The starting design is a nanobody against a bacterial MmcQ/YjbR family DNA-binding protein, modelled with all three CDRs on a patch of strands and loops.

Target: MVPRTPKAHPQREAFLAFALTLPEAWEDFPWGESVAKVKKKVFVFFGVELSGALKLCVKLPASGREALELDEAEPAGYGLGKSGWVVIEYGPKEKADPDQVRDWILESYCAVAPKALAAQVE

Starting nanobody: QVQLAESGGGLVQPGGSLRLSCSASGGIDGIFGMGWYRQAPGKQRELVASINGIFDGRTNYADSVKGRFTISRDNVEKRVYLEMNNLKPEDTAVYYCNAGDVDDDYWGQGTQVTVSS

Here is the predicted structure of the unmutated complex.
């Protein structure tokens, strides 16, 4: 049986590190999945795929419609898509545009963080 | 407000099986994860199994239950099941259903599982 924790996508660590630089951001593992939170609110989910793919889920009230035009993006399931959450997936050998992904993470952070914290990075 | 209801606990002999069920009343649109925790007397609450709604039903299990327990979800009814096989006395605990959305998490009242001859 193949181990359940294969090698992560090459860019995953950097995007997680960026998320954790945001004011009062912290990493939690609800139900065993890595997320970045500010206060009690999740602003990015980081998936670990057995294939080595990179999956992110972020809240995009401003960029969501444009993001959903991309092949790698789809609305989040279970009602979260109605609230602006978008799942973005890159294959194991696919390179994400790091500026684009950081912009999405920042938009999501600002969408859920308290106004005072969001103001520090806007 | 989400309310979680557990069922299926009880007394069982070692080697036996039980199936726990958890349902959410009041609607759970936006629930990204559901799972089971357990707490034995004198021990801290620990994750047993979870299933993530965001990433197509990814499951996680505690090492102590791998191969014996299976978590599953009914996507239509927003209900989660824990099938527990080959139960051991050390599985004796109160089992809690837990669910979360992006703003908050919710806990059931717990259901007792006792494994004893």
């Amino acid at each position: 049986m193949v181990p359940r924790t294969p090698k992560a996508h090459p860019q995953r660590e950097a995007f997680l590190a960026f998320a954790l630089t945001l004011p009062e951001a912290w990493e939690d593992f609800p139900w065993g999945e890595s997320v970045a939170k500010v206060k009690k609110k999740v602003f990015v989910f980081f998936g670990v795929e057995l294939s080595g793919a990179l999956k992110l889920c972020v809240k995009l009230p401003a960029s969501g419609r444009e993001a959903l035009e991309l092949d790698e993006a789809e609305p989040a399931g279970y009602g979260l898509g109605k609230s602006g959450w978008v799942v973005i997936e890159y294959g194991p050998k696919e390179k994400a545009d790091p500026d684009q992904v950081r912009d999405w993470i920042l938009e999501s952070y600002c969408a859920v963080a308290p106004k005072a914290l969001a103001a520090q990075v806007e | 407000q989400v309310q979680l209801a557990e069922s299926g606990g009880g007394l069982v002999q070692p080697g036996g099986s039980l199936r726990l069920s958890c349902s959410a009343s009041g609607g759970i649109d936006g629930i990204f994860g559901m799972g089971w925790y357990r707490q034995a007397p004198g021990k801290q609450r620990e994750l047993v199994a979870s299933i993530n709604g965001i990433f197509d039903g990814r499951t996680n299990y505690a090492d102590s239950v791998k191969g014996r327990f299976t978590i599953s979800r009914d996507n239509v009814e927003k209900r989660v099941y824990l099938e527990m096989n080959n139960l051991k006395p050390e599985d004796t605990a109160v089992y809690y259903c837990n669910a979360g959305d992006v703003d908050d998490d919710y806990w059931g009242q717990g259901t007792q599982v006792t494994v004893s001859s």

Numbering runs sequentially along each chain, not by an antibody scheme. All structures and binding effects here come from a prediction model's assessment of the interface, not from measurement.

Binder Phe32, Ile54, Phe55 and Val102 cover a hydrophobic surface around target Phe45, while binder Ser50, Asn60 and Asn98 hydrogen-bond to target Trp31. Binder Arg58 pairs with target Glu33 and Glu49, and binder Asp56, Asp103 and Asp104 pair with target Lys55, Lys41 and Lys40, respectively. Each mutant is built on and compared with the baseline, the best design so far.

## G100S

Gly100 in CDR3 only grazes target Trp31. With serine there, computed binding is essentially unchanged, and glycine stays. Ser100 packs against Trp31 and hydrogen-bonds to it, and binder Tyr37 also meets that residue, but the added contacts bring no clear benefit.

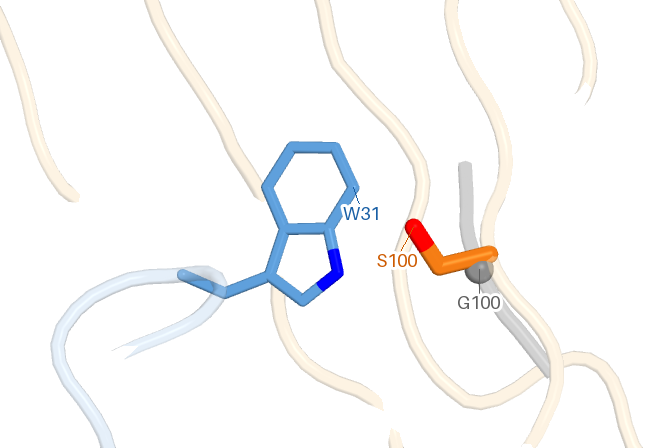
G100S beside target Trp31, with the old side chain in gray, the new one in orange and the target in blue. Throughout, dashed lines are the polar contacts of just the one model drawn; the text goes by what most predictions agree on, which may be fewer bonds.

## F55Y

Phe55 in CDR2 lies across target Phe45 to Gly47 and Lys55 to Cys57. Tyrosine performs about equally in silico and is not kept. It hydrogen-bonds to the Phe45 backbone but leaves Leu56 and Cys57, so the polar gain may just offset lost packing.

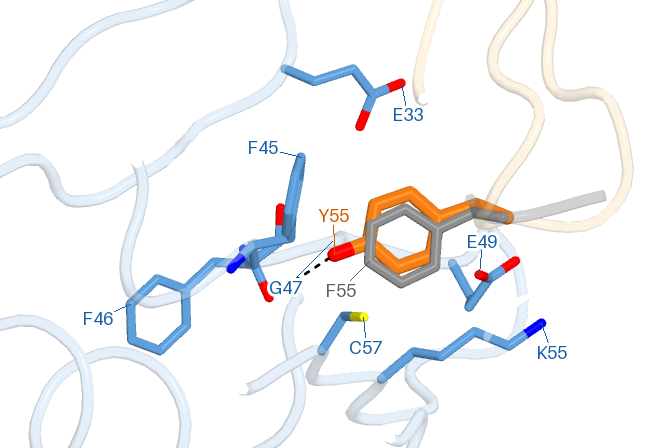
F55Y among target residues including Phe45, Gly47, Lys55 and Cys57.

## G35H/S50G

Gly35 in CDR1 brushes target Trp31, while Ser50 in CDR2 packs against it and hydrogen-bonds to its backbone. The double mutant is disfavored by the calculation and dropped. Its pose is too uncertain to read contacts from. Histidine may crowd Trp31, and glycine lacks the serine hydroxyl, but neither edit can be blamed alone.

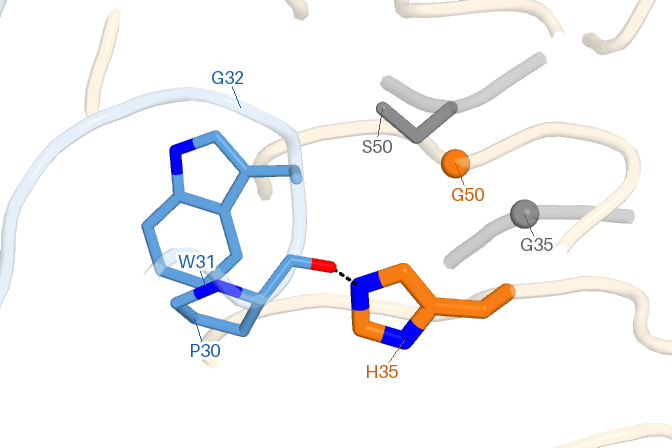
G35H/S50G near target Pro30, Trp31 and Gly32.

## I31L

Ile31 in CDR1 makes only marginal contact with target Tyr78. Leucine leaves predicted binding about where it was, so the baseline stands. Leu31 is just as peripheral, which probably explains the indifference, although binder Phe32 picks up target Val42.

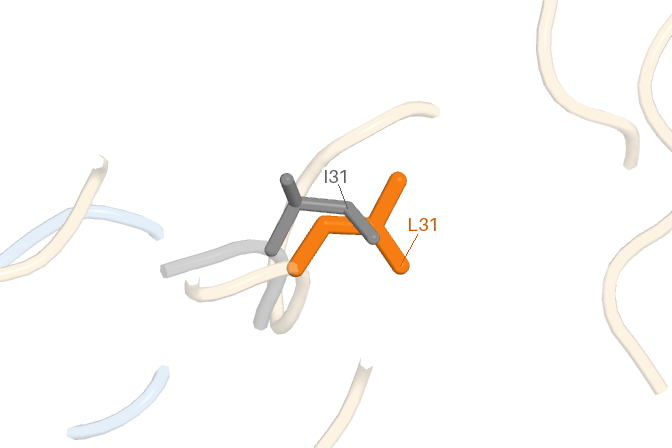
I31L, with no target residue near enough to be drawn.

## F32V

Phe32 in CDR1 rests against target Pro30, Trp31 and Phe45. The calculation has no real preference between it and valine, and phenylalanine remains. Val32 keeps Trp31 and Phe45 and exchanges Pro30 for Leu80, apparently an even trade in this background.

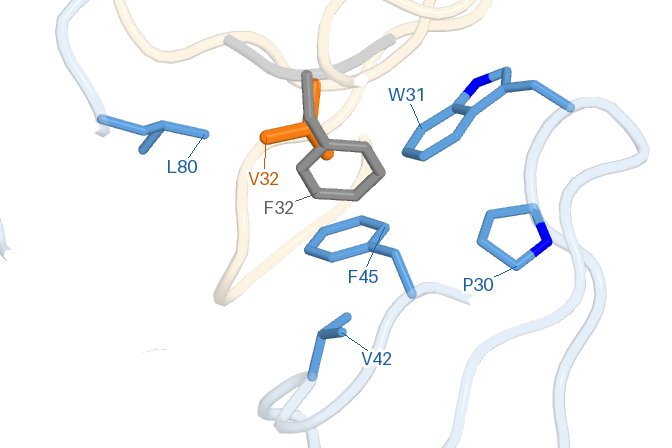
F32V with target Pro30, Trp31, Val42, Phe45 and Leu80.

## V102P

Val102 in CDR3 contacts target Phe45 and Trp85 and shares a backbone hydrogen bond with target Val42. Proline is predicted to improve binding, and this mutant becomes the baseline.

Pro102 sits against target Leu80 and Trp85, and binder Phe32 now reaches Val42 and Trp85. The backbone bond is gone, as is the salt bridge from binder Asp56 to target Lys55. The compact ring may let the hydrophobic cluster settle well enough to outweigh both losses.

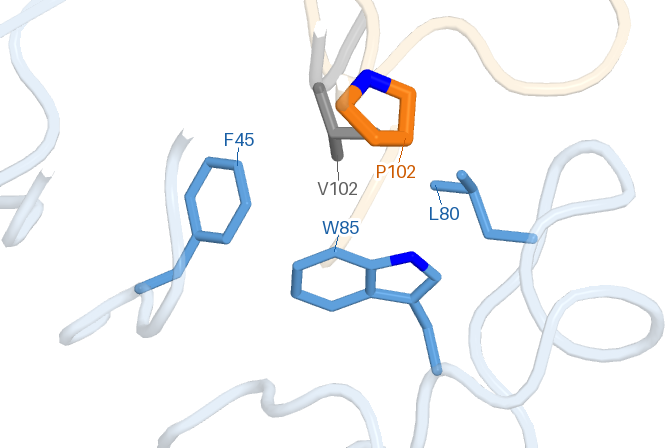
V102P with target Phe45, Leu80 and Trp85.

## P102W

Tryptophan replaces Pro102, which leans on target Leu80 and Trp85. Computed binding goes down, so proline stays. Trp102 touches Leu80 and Ser83 but not Trp85. Binder Phe32 loses target Val42, and binder Gly30 and Tyr37 lose their hydrogen bonds to the target backbone, suggesting that the bulky indole disturbs the wider fit.

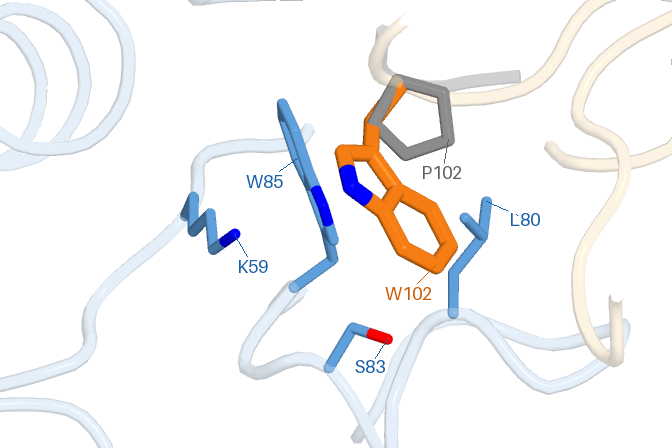
P102W with target Lys59, Leu80, Ser83 and Trp85.

## F32M

In this baseline, binder Phe32 spans target Trp31, Val42, Phe45, Leu80 and Trp85. Methionine is predicted to bind about as well and is not adopted. It retains Trp31, Val42 and Phe45, and a backbone contact between binder Pro102 and Val42 appears. A flexible hydrophobic chain seems able to stand in for the ring.

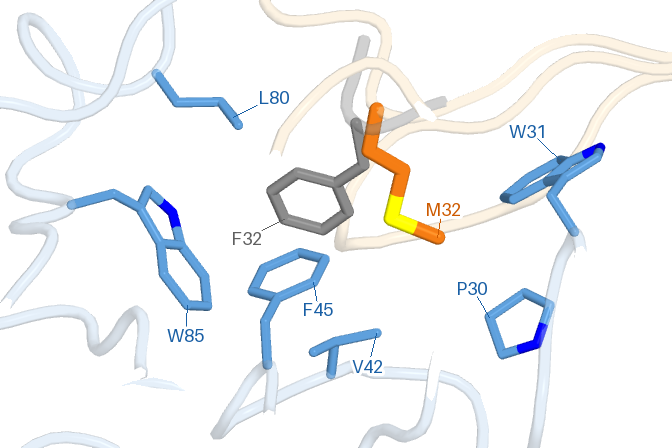
F32M amid target residues including Trp31, Val42, Phe45 and Trp85.

## S50Q

Binder Ser50, which touches target Trp31 and bonds to its backbone, becomes glutamine. The edit is neutral in silico, and serine is retained. Gln50 makes the same interactions, so either polar side chain appears adequate. Nearby, binder Phe32 gains target Pro30 while giving up Leu80 and Trp85.

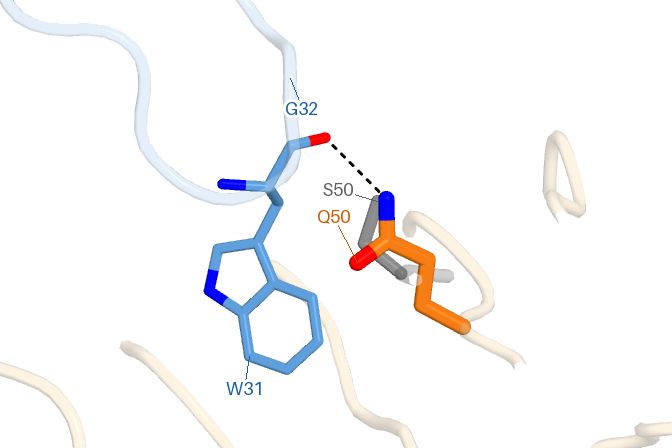
S50Q next to target Trp31 and Gly32.

## G35I/G53D

Gly35 in CDR1 and Gly53 in CDR2 scarcely reach target Trp31 and Tyr78, respectively. Together the edits are predicted to impair binding, and both are discarded.

Ile35 packs against target Pro30 and Trp31, and Asp53 against Tyr78. However, Trp31 loses its hydrogen bonds with binder Tyr37 and Asn98 and its contact with binder Leu47. Isoleucine may displace Trp31, or aspartate may be costly to desolvate; this pair cannot separate the two.

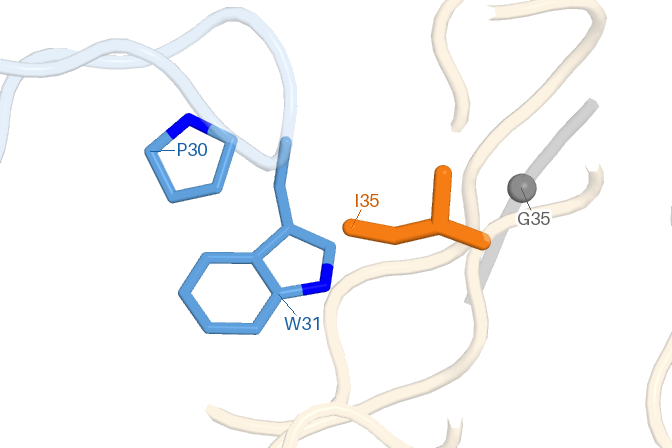
G35I beside target Pro30 and Trp31.

## P102S

Binder Pro102, against target Leu80 and Trp85, is changed to serine. Computed binding holds roughly level, leaving the baseline in place. Ser102 gives up that packing and merely skims target Lys41. This hints that proline's advantage over valine owes more to compactness than to its own contacts.

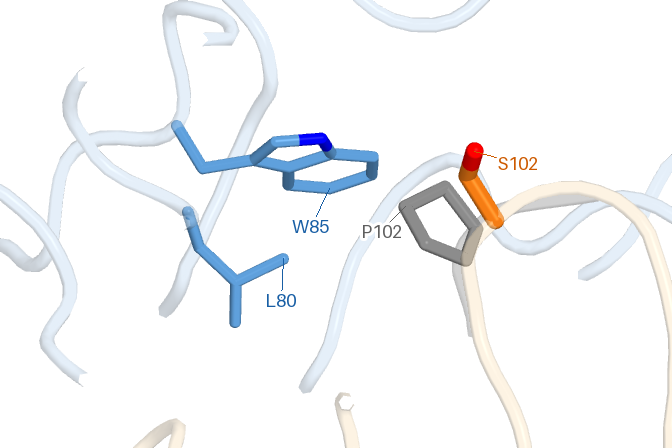
P102S with target Leu80 and Trp85.

## P102L

Leucine takes the place of binder Pro102 beside target Leu80 and Trp85. The mutant underperforms in silico and is set aside. Leu102 touches the same partners, but binder Phe32 loses target Val42, Leu80 and Trp85. The larger side chain probably competes with Phe32 for this surface.

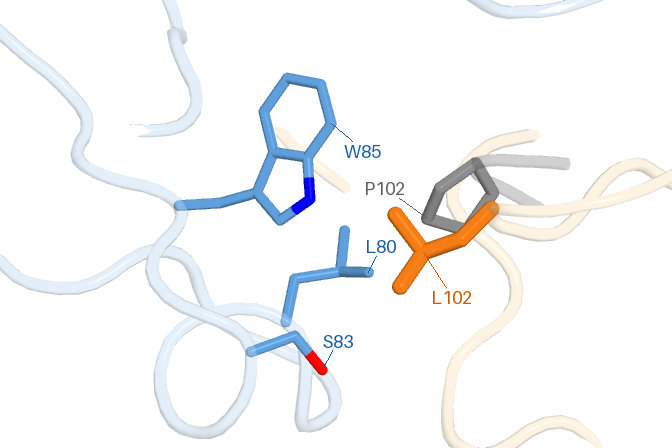
P102L with target Leu80, Ser83 and Trp85.

## I54V

Ile54 in CDR2 contacts target Phe45, Cys57 and Leu80. Valine is favored by the calculation and joins V102P in the baseline. Val54 keeps Phe45 and Cys57 and no longer reaches Leu80. Trimming the side chain may ease crowding, though no new contact explains the gain.

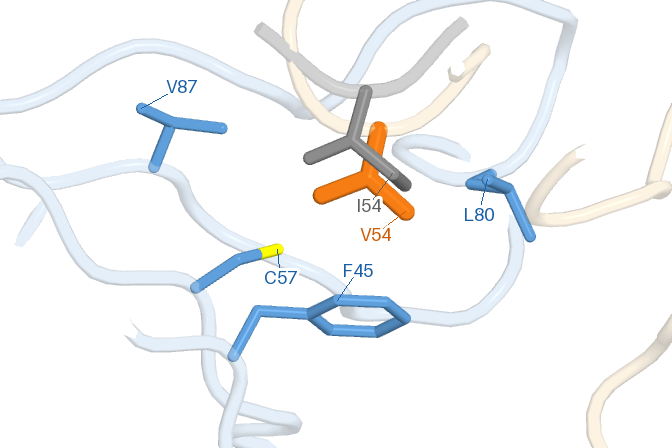
I54V with target Phe45, Cys57, Leu80 and Val87.

## D29S/G33A

In CDR1, Asp29 lies at the fringe of target Tyr78, and Gly33 at the fringe of target Trp31. The double mutant is predicted to bind more tightly, so both edits carry forward.

Ser29 remains peripheral, whereas Ala33 now packs against Trp31. A methyl group filling a small gap is a plausible reason, but neither edit is tested alone, and removing the charge could also matter.

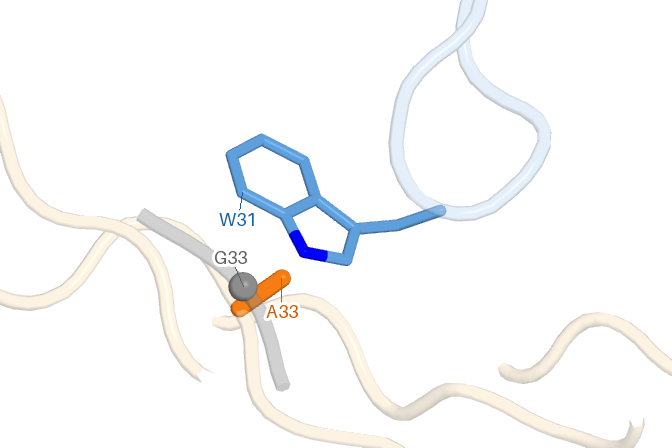
G33A beside target Trp31.

## F32I

Binder Phe32, still touching target Trp31, Val42, Phe45, Leu80 and Trp85, becomes isoleucine. Computed binding goes down sharply, and phenylalanine stays. Ile32 misses Val42 and Trp85, and binder Asn52 loses its hydrogen bond to target Glu33.

Branching alone is a poor explanation, since valine is tolerated in the starting design. There, however, Phe32 has no Val42 contact to lose, and the tolerated methionine preserves that contact. Reaching Val42 may have become important as the interface changed.

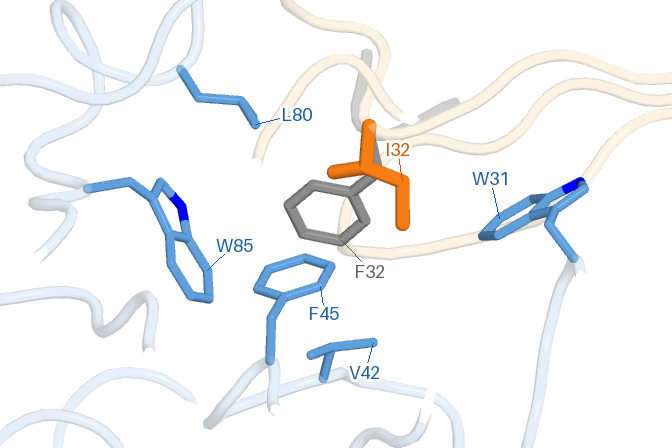
F32I with target Trp31, Val42, Phe45, Leu80 and Trp85.

## G100S on the current baseline

Binder Gly100, still only lightly touching target Trp31, again becomes serine. This time the mutant is predicted to bind more weakly and is rejected. Ser100 meets Trp31 without a hydrogen bond, and binder Tyr37 and Asn98 lose theirs to that residue. With binder Ala33 now against Trp31, there may be no room for another side chain.

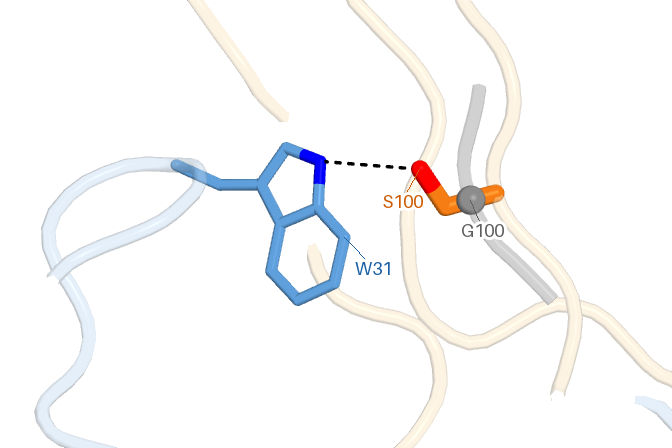
G100S next to target Trp31.

## P102Y

Tyrosine replaces binder Pro102 at its contact with target Leu80 and Trp85. The calculation strongly disfavors it, and the baseline is unchanged. Tyr102 keeps Trp85 but leaves Leu80 and extends to target Val112. The ring is probably too large for the site, although the contacts do not explain the size of the drop.

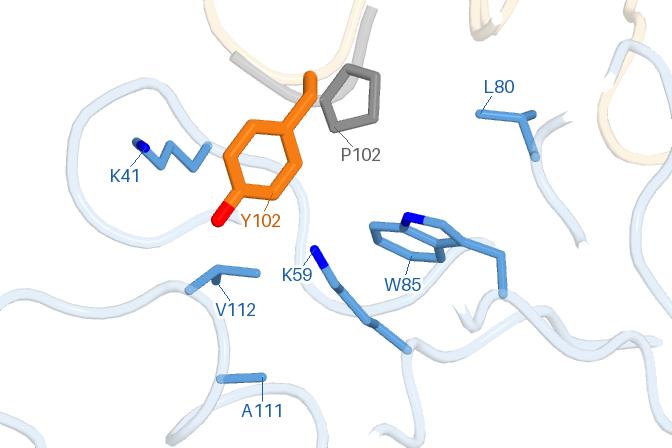
P102Y among target residues including Leu80, Trp85 and Val112.

## The resulting design

The best design overall is D29S/G33A/I54V/V102P. It far outperforms the starting nanobody in silico, and its interface is predicted with moderate confidence.

Final nanobody: QVQLAESGGGLVQPGGSLRLSCSASGGISGIFAMGWYRQAPGKQRELVASINGVFDGRTNYADSVKGRFTISRDNVEKRVYLEMNNLKPEDTAVYYCNAGDPDDDYWGQGTQVTVSS

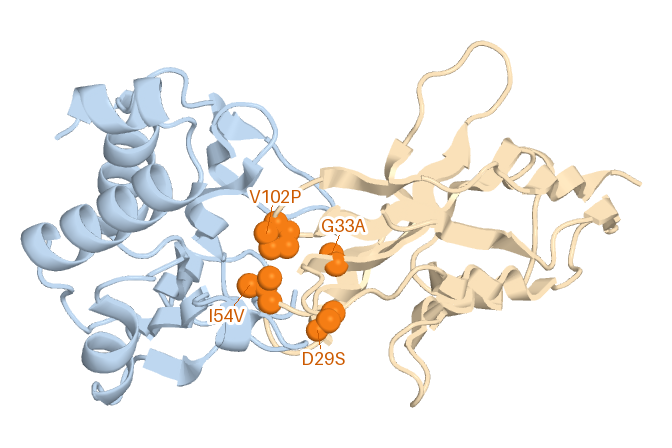
The final complex, with the target in pale blue, the binder in pale orange and side chains that differ from the start as orange spheres.

## What this target wants

The predictions favor a close but uncrowded fit around target Trp31. Binder Tyr37, Ser50, Asn60 and Asn98 supply hydrogen bonds, while Phe32, Ala33 and Leu47 supply packing. Position 50 also accepts glutamine. Glycine is the safer choice at 35 and 100, though the evidence at 35 comes only from double mutants.

Over target Val42, Phe45, Cys57, Leu80 and Trp85, the calculation prefers a far-reaching hydrophobic residue at binder position 32, with compact neighbors: valine at 54 and proline or serine at 102. Either phenylalanine or tyrosine serves at 55. Binder Arg58, Asp103 and Asp104 keep their salt bridges to the target's charged residues, although no mutant tests their contribution.

The predictions argue against leucine or aromatics at 102, isoleucine at 32 in the refined interface, and added bulk that costs target Trp31 its hydrogen bonds.